# Substitutions in an antibody Fv directed at UPF0235 protein A2W19_06265

Target sequence: MPTKTVLEITVSPKSSRQRIAVGDDNSVKAYLTAPPVEGKANAELVGLISKILKIPKSRIRIISGEKNKKKRLQFAGVTREELLSKFKTQPSRYERPG

Starting Fv: VH: EVKLLESGPGLVQPSQTLSLTCTVSGFSLTDYDVSWVRQPPGKGLEWIAAIYHDGVAVYNSALKSRLSINRDTSKSQVFLKMNSLQTEDTAIYFCTRQLGSLFFDYWGPGTMVTVSS VL: DIQMTQSPPSLSASLGDKVTITCQASQDIYKLLAWYQQKPGKAPRQLIRYASKLALGTPSRFSGSGSGRDFSFSISNVASEDIASYYCLQDVESDTFGAGTKLEIK

This is the structural model for those sequences.
Amino acid sequence: MPTKTVLEITVSPKSSRQRIAVGDDNSVKAYLTAPPVEGKANAELVGLISKILKIPKSRIRIISGEKNKKKRLQFAGVTREELLSKFKTQPSRYERPG
Amino acid sequence: EVKLLESGPGLVQPSQTLSLTCTVSGFSLTDYDVSWVRQPPGKGLEWIAAIYHDGVAVYNSALKSRLSINRDTSKSQVFLKMNSLQTEDTAIYFCTRQLGSLFFDYWGPGTMVTVSS
Amino acid sequence: DIQMTQSPPSLSASLGDKVTITCQASQDIYKLLAWYQQKPGKAPRQLIRYASKLALGTPSRFSGSGSGRDFSFSISNVASEDIASYYCLQDVESDTFGAGTKLEIK
């Protein structure tokens, strides 16, 4: 079992809200609010995923496709099954105040 | 100055459990990952385990059933335990530092472990 | 697991030669490959990361290239202090070293 997982994520920038969607074929799409300006979408992507997985950003690396919609990301210490499960079951953006 | 230093028992018998300690200085274990890499005499390098800076442990799949890695961040120490030792576990054991894109950037001098009856 | 095939297993060079060592990965590792030097009795030292980026303090006569599955490491103007074993390392899905290349000076 690998200690790091590589996953292709297709980015859709300029969306009305940020979210991750997983298709029936386990393809992953990230909807981001940032414009596709150098680095901004990439930083938002890593931040969103860090929040969903509850892991530090340093365990998330963009290893190819930095300037492309189709990016390959590496996730240290997280299995593919864990990644897909957490992406499918993200909490709602709107939570009741405590 | 970044330093890592391994300590261990030197000689152990087959079937026993190995306990190794890596003591670090010049950085915090909550900021960097630490890995163990071993090298049998005259042979190459084999990564065996890591503990990430957030405390998550990962293991070489071939050895996972025999390994446990833990740490005490307040003492700047990482601990490796390997049970059911065999003679082929004889090696120099290194600890080394990593954070993301840096690969293994600093290494300890290693400690020799001989598994022999 | 990703297999790394490093060649040659050993080589002998004269001072001033250029030598080249290769690593081939069993699958795409992009540019996630580093090169290490290990002198006899010492811990490894990082020379190159991301296939071609020199680590701090690495002399410029060392170089690396490649992406995907095929990678090369070269030493130009080989010197006596280059007597060592050299290892590639990939860190895509796990950390796997090549088997190493022992460099000797004739």

The target was UPF0235 protein A2W19_06265 from unclassified Spirochaetota, possibly a single domain of it. The site comprised strand residues, including Lys4, Val6, Arg61, Ile63, Ser64, Arg72, Gln74 and Ala76, and loop residues, including Thr3, Pro56, Ser58 and Arg59. Target residues carry no prefix, whereas H: and L: mark the antibody's heavy and light chains, each numbered sequentially.

At the start, CDR-H2 lay against Pro56, Ser58 and Arg59, CDR-L1 covered Ile63 and its surroundings, and CDR-L3 ran alongside Thr3 and Lys4. No design was made or assayed, so all structures and binding effects are predictions. Each design was built from the running best and compared with it.

## H:Gln98Ser

H:Gln98Ser, in CDR-H3, was predicted to boost binding and became the running best. The glutamine had only grazed Lys4, and the serine made no lasting target contact, but neighbouring H:Leu99 now rested against Ser58. The smaller side chain may have let the loop settle closer.

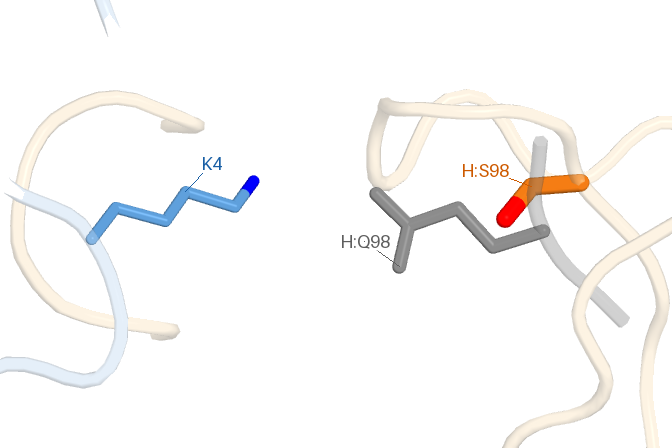
H:Gln98Ser near Lys4, with the old side chain in gray, the new one in orange and target residues in blue. Each close-up shows one of several predicted models, with close polar atoms joined by dashes; the discussion ignores those that don't recur across predictions.

## L:Tyr30Val

L:Tyr30Val, in CDR-L1, was expected to reduce affinity and was dropped. The tyrosine had spanned Ile63, Ser64 and Arg72, whereas valine reached only Ile63. A new salt bridge from L:Asp28 to Arg72 apparently did not make up for the lost aromatic surface.

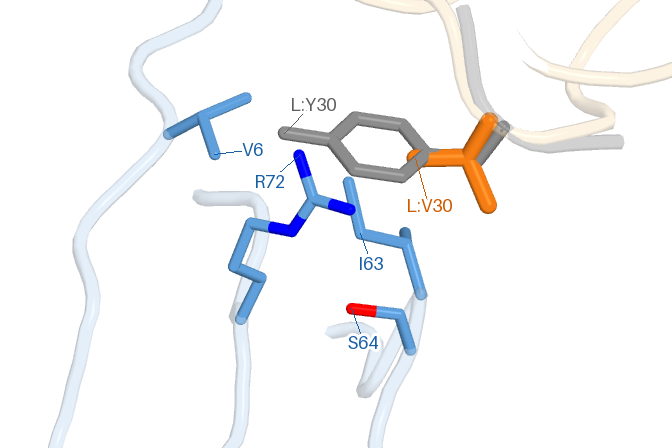
L:Tyr30Val with Val6, Ile63, Ser64 and Arg72.

## H:Tyr52Leu and H:Asp54Ser

The CDR-H2 design with H:Tyr52Leu and H:Asp54Ser scored far below the running best and was discarded. The tyrosine had lain against Arg59 and Ala76, while the aspartate touched Pro56 and formed a salt bridge with Arg59. The variant could not be placed reliably on the target. Removing both ring and charge from around Arg59 was a plausible cause, though their effects were not separated.

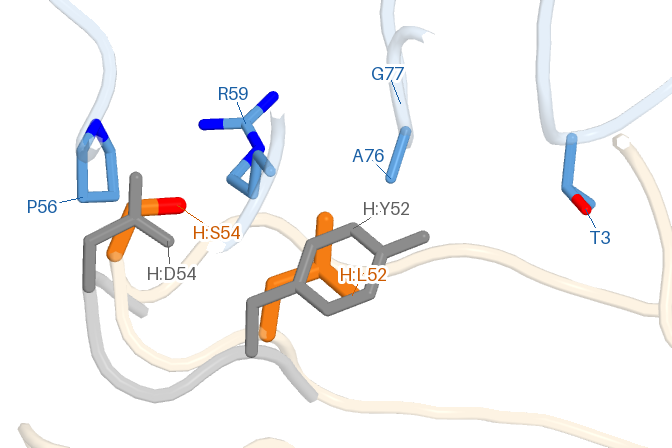
H:Tyr52Leu and H:Asp54Ser laid onto the earlier design's pose, near Pro56, Arg59 and Ala76.

## H:His53Asn and L:Asp95Thr

With H:His53Asn in CDR-H2 and L:Asp95Thr in CDR-L3, the design was expected to be a stronger binder, and both were carried forward. Asparagine kept the histidine's hydrogen bond to Ser58 but gave up its contact with Pro56. L:Asp95, originally salt-bridged to Lys4, had by now only skimmed it, and threonine likewise skimmed Thr3 and Lys4. L:Glu93 also lost contact with Pro2. These contacts did not explain the gain.

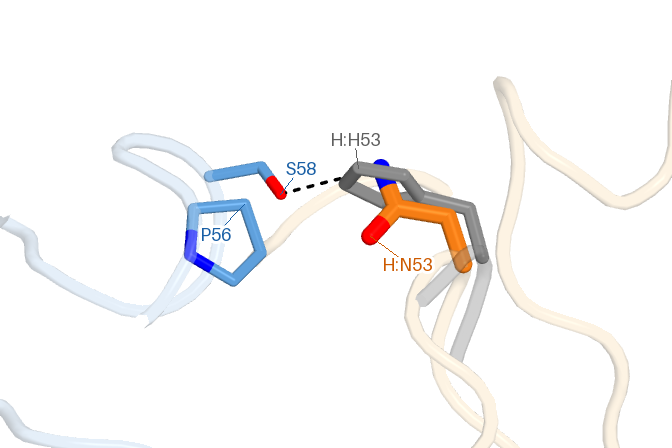
H:His53Asn with Pro56 and Ser58.

## H:Gly100Gln and H:Leu102Gln

H:Gly100Gln and H:Leu102Gln, both in CDR-H3, scored level with the running best and were not kept. The original residues had made only marginal contacts. H:Gln100 met Ser58 and hydrogen-bonded to Arg61, and H:Gln102 met Arg61 and hydrogen-bonded to Gln74, but H:Leu99 left Ser58. The new bonds may only have repaid the cost of stripping water from polar groups.

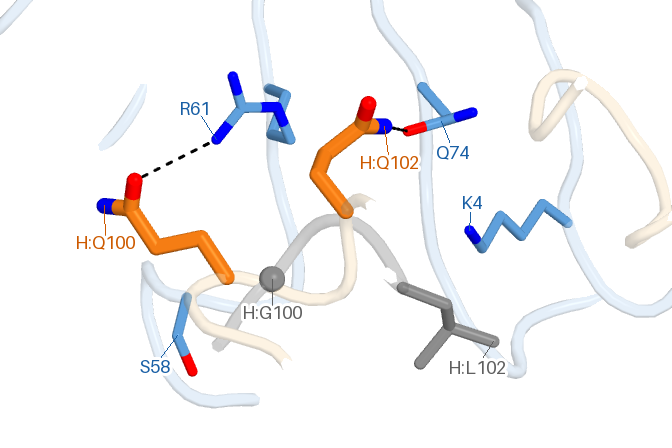
H:Gly100Gln and H:Leu102Gln with Lys4, Ser58, Arg61 and Gln74.

## H:Asn53Asp and H:Gly100Asn

Together, H:Asn53Asp and H:Gly100Asn were predicted to diminish binding, and neither was retained. Aspartate preserved the hydrogen bond to Ser58. H:Asn100 touched Ser58, which H:Leu99 again left, and bonded to Arg61 through the backbone. Other heavy-chain contacts were gained, so the interface offered no clear explanation, although a second negative charge beside H:Asp54 may have been unfavourable.

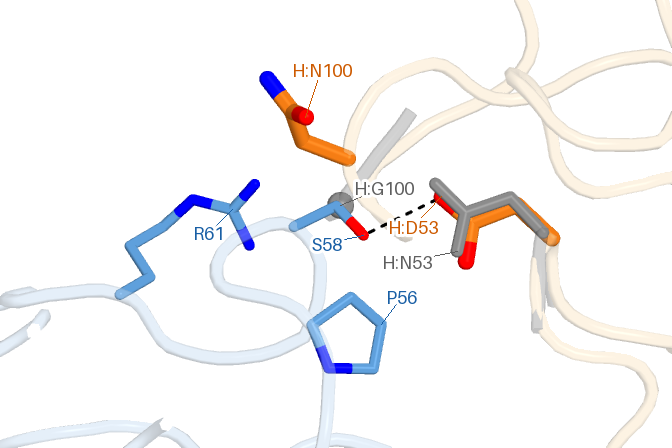
H:Gly100Asn and H:Asn53Asp with Pro56, Ser58 and Arg61.

## H:Val56Thr and L:Tyr30Asn

Combining H:Val56Thr in CDR-H2 with L:Tyr30Asn was expected to reduce affinity sharply, and the pair was rejected. The valine had leaned on Arg59, and the tyrosine had covered Ile63, Ser64 and Arg72. No dependable binding geometry emerged with the polar replacements. Loss of the ring probably contributed, as with L:Tyr30Val, but the threonine's share was unknown.

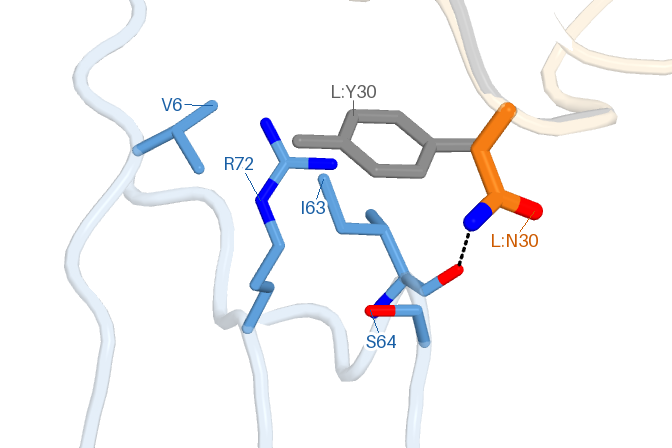
L:Tyr30Asn with Val6, Ile63, Ser64 and Arg72.

## L:Val92Leu and L:Glu93Tyr

The adjacent CDR-L3 substitutions L:Val92Leu and L:Glu93Tyr were expected to enhance affinity, and this design became the running best. Leucine kept the backbone hydrogen bond to Gln74 and newly reached Val6. Tyrosine, like glutamate, touched Val6 and made main-chain hydrogen bonds with Thr3 and Lys4. Better hydrophobic cover of Val6 was a likely reason, though neither substitution was tried alone.

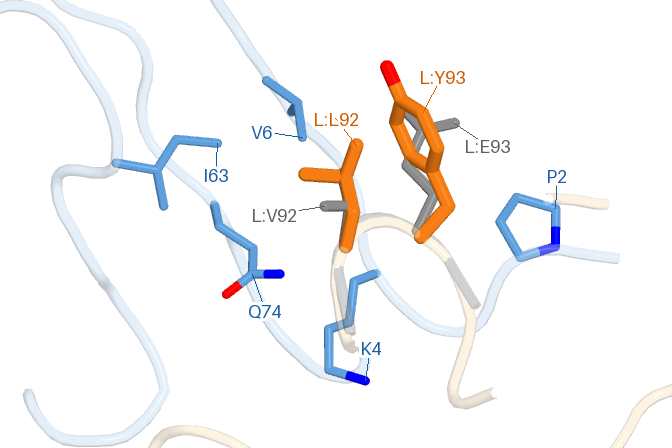
L:Glu93Tyr and L:Val92Leu with Pro2, Lys4, Val6, Ile63 and Gln74.

## H:Asn53His and L:Tyr93Glu

H:Asn53His and L:Tyr93Glu, which restored two starting residues, scored below the running best and were set aside. Histidine regained Pro56, and glutamate added contact with Lys4 while keeping the backbone bonds. However, H:Leu102 and L:Thr95 lost the contacts they had by then formed with Lys4, and H:Asp54 lay less closely against Arg59. The result suggested that H:Asn53, L:Tyr93 or both had contributed to the earlier gains.

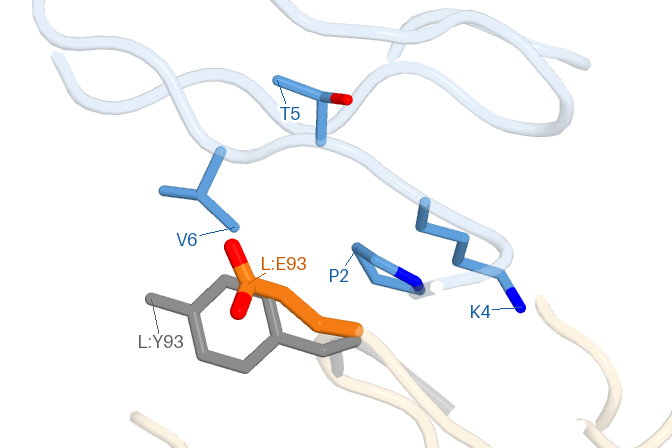
L:Tyr93Glu with Pro2, Lys4, Thr5 and Val6.

## H:Asp54Phe and H:Leu102Glu

The design carrying H:Asp54Phe and H:Leu102Glu was expected to be a much weaker binder and was abandoned. Phenylalanine touched Ile55, Pro56 and Arg59 but could not form the aspartate's salt bridge. H:Asp33 paired with Arg59 instead, and H:Val56 lost its contact there. Glutamate, unlike leucine, did not engage Lys4 despite its opposite charge, and the light chain's hold on that lysine loosened. Disruption around either basic residue could have been responsible.

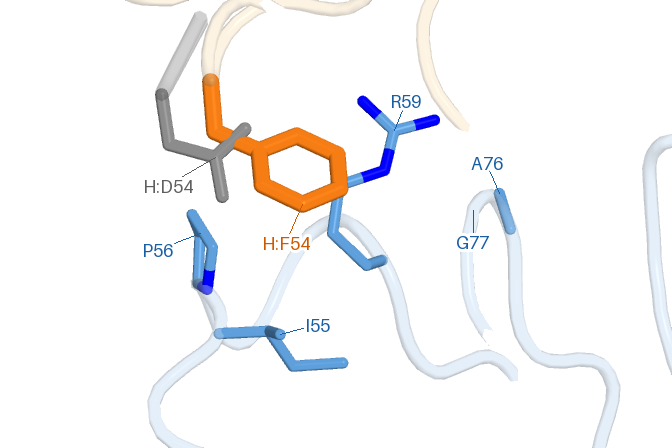
H:Asp54Phe with Ile55, Pro56, Arg59, Ala76 and Gly77.

## H:Ser101Lys and L:Asp91Tyr

H:Ser101Lys in CDR-H3 and L:Asp91Tyr in CDR-L3 were predicted to diminish binding greatly and were not adopted. The serine had brushed Arg61, while the aspartate had formed a salt bridge with Lys4 and a backbone bond to Gln74. The variant's position on the target was uncertain. Removing an acid and adding a base probably suited this positively charged patch poorly.

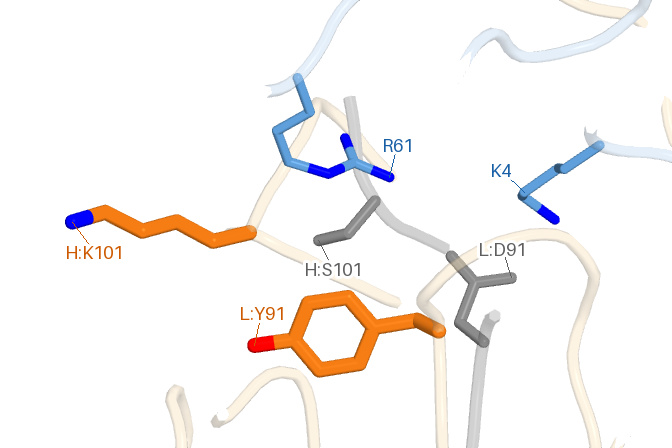
L:Asp91Tyr and H:Ser101Lys laid onto the earlier design's pose, near Lys4 and Arg61.

## L:Tyr30Phe and L:Ser94Asp

L:Tyr30Phe with L:Ser94Asp, in CDR-L3, left predicted affinity essentially unchanged, so the running best stood. Phenylalanine still covered Ile63, Ser64 and Arg72 but lacked the hydrogen bond that tyrosine now made to Arg72. Position L:94 remained peripheral, near Thr3 and now Lys4. The ring appeared to matter more than its hydroxyl.

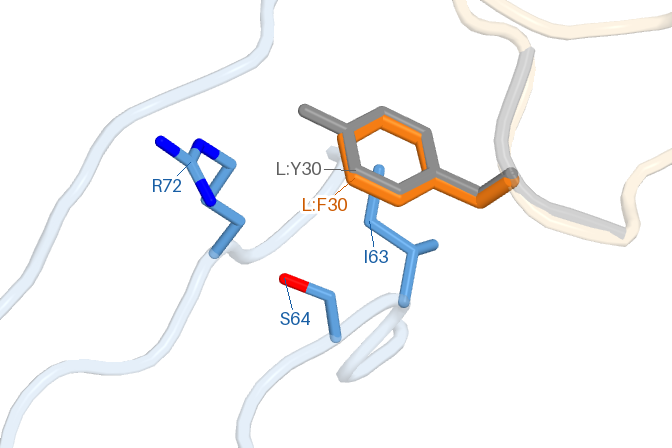
L:Tyr30Phe with Ile63, Ser64 and Arg72.

## H:Gly100Pro and L:Tyr93Phe

The design with H:Gly100Pro and L:Tyr93Phe scored on a par with the running best and was not pursued. Proline kept the backbone bond that glycine now made to Arg61 and added contact with Ser58 and Arg61, while H:Leu99 and H:Leu102 lost theirs. Phenylalanine reproduced the tyrosine's contacts, suggesting that this hydroxyl was also dispensable.

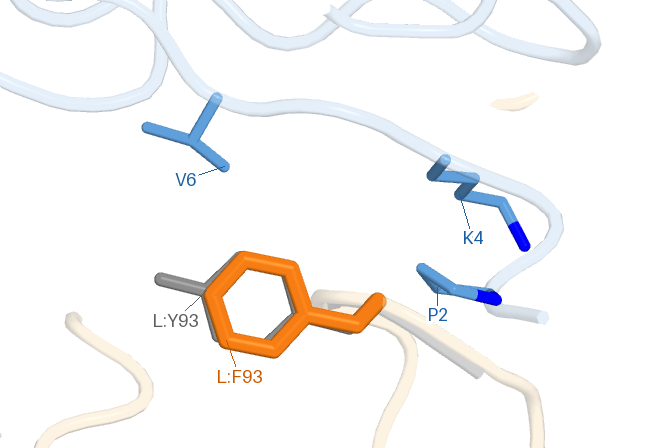
L:Tyr93Phe with Pro2, Lys4 and Val6.

## H:Phe103Ser

H:Phe103Ser, in CDR-H3, was predicted to have little effect on binding and was not kept. Neither residue made sustained contact with the target. Nearby, H:Ser101 gained a backbone bond to Arg61 and H:Leu102 left Lys4, shifts that may have cancelled out.

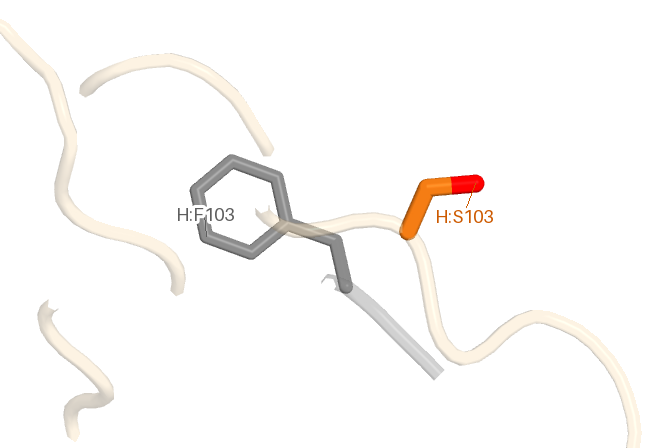
H:Phe103Ser, with no target residue close enough to be drawn.

## H:Tyr59Phe and L:Leu92Val

H:Tyr59Phe in CDR-H2, together with L:Leu92Val, was expected to reduce affinity, and the running best was retained. Both rings at H:59 only grazed Thr3. Valine kept the backbone bond to Gln74 but fell short of Val6, and L:Tyr30 lost its hydrogen bond to Arg72. This supported a role for the leucine's reach without isolating it.

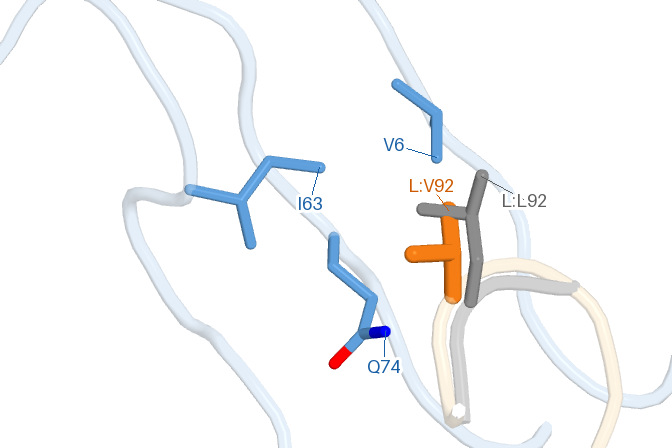
L:Leu92Val with Val6, Ile63 and Gln74.

## H:Gly100Asn and L:Asp91Glu

Pairing H:Gly100Asn with L:Asp91Glu gave a design that scored about the same as the running best and did not replace it. Glutamate preserved the Lys4 salt bridge and the Gln74 backbone bond, although other contacts with Lys4 were lost. Asparagine again took over from H:Leu99 at Ser58. Its apparent tolerance here pointed tentatively to H:Asn53Asp as the cause of the earlier decline.

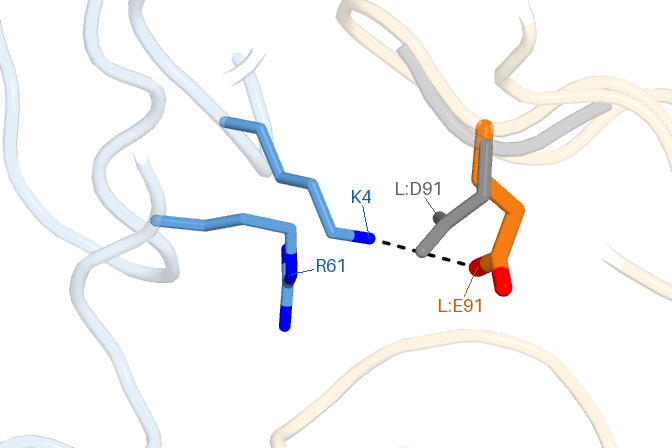
L:Asp91Glu with Lys4 and Arg61.

## H:Leu102Phe and L:Tyr30Phe

H:Leu102Phe and L:Tyr30Phe were expected to leave affinity much as it was and were not carried forward. H:Phe102 met Lys4 more lightly than leucine had, and L:Thr95 lost its hydrogen bond there. L:Phe30 once more kept the ring contacts without the bond to Arg72.

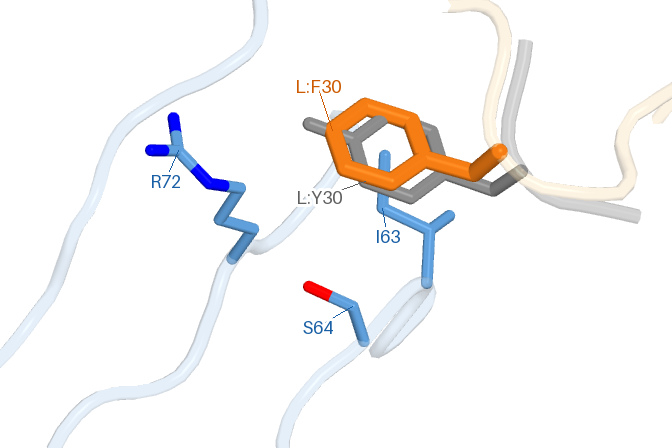
L:Tyr30Phe with Ile63, Ser64 and Arg72.

## The best design and what the target favours

The best design carried H:His53Asn, H:Gln98Ser, L:Val92Leu, L:Glu93Tyr and L:Asp95Thr. It scored far above the starting Fv, and its interface was modelled with confidence.

Final Fv: VH: EVKLLESGPGLVQPSQTLSLTCTVSGFSLTDYDVSWVRQPPGKGLEWIAAIYNDGVAVYNSALKSRLSINRDTSKSQVFLKMNSLQTEDTAIYFCTRSLGSLFFDYWGPGTMVTVSS VL: DIQMTQSPPSLSASLGDKVTITCQASQDIYKLLAWYQQKPGKAPRQLIRYASKLALGTPSRFSGSGSGRDFSFSISNVASEDIASYYCLQDLYSTTFGAGTKLEIK

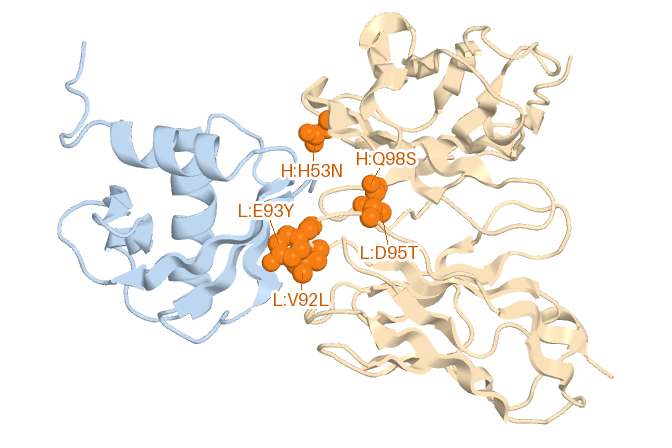
The final complex, with the target in pale blue, the binder in pale orange and side chains that differ from the start as orange spheres.

The predictions favoured an aromatic ring at L:30 across Ile63, Ser64 and Arg72, and a small serine at H:98. The other preferences rested on paired substitutions and were less certain. Lys4 was best met by an acid at L:91, and Arg59 by H:Asp54 flanked by H:Tyr52 and H:Val56. Ser58 suited the neutral hydrogen-bonding asparagine at H:53. Val6 suited leucine at L:92 and an aromatic residue at L:93, with the CDR-L3 backbone bonded to Thr3, Lys4 and Gln74.

The changes to avoid were shrinking L:30 or L:92, removing the acids that faced Lys4 and Arg59, and probably placing a lysine near Arg61. Extra acids at H:53, H:102 or L:94 and larger residues at H:100 brought no predicted benefit in the combinations tried, even where they added contacts.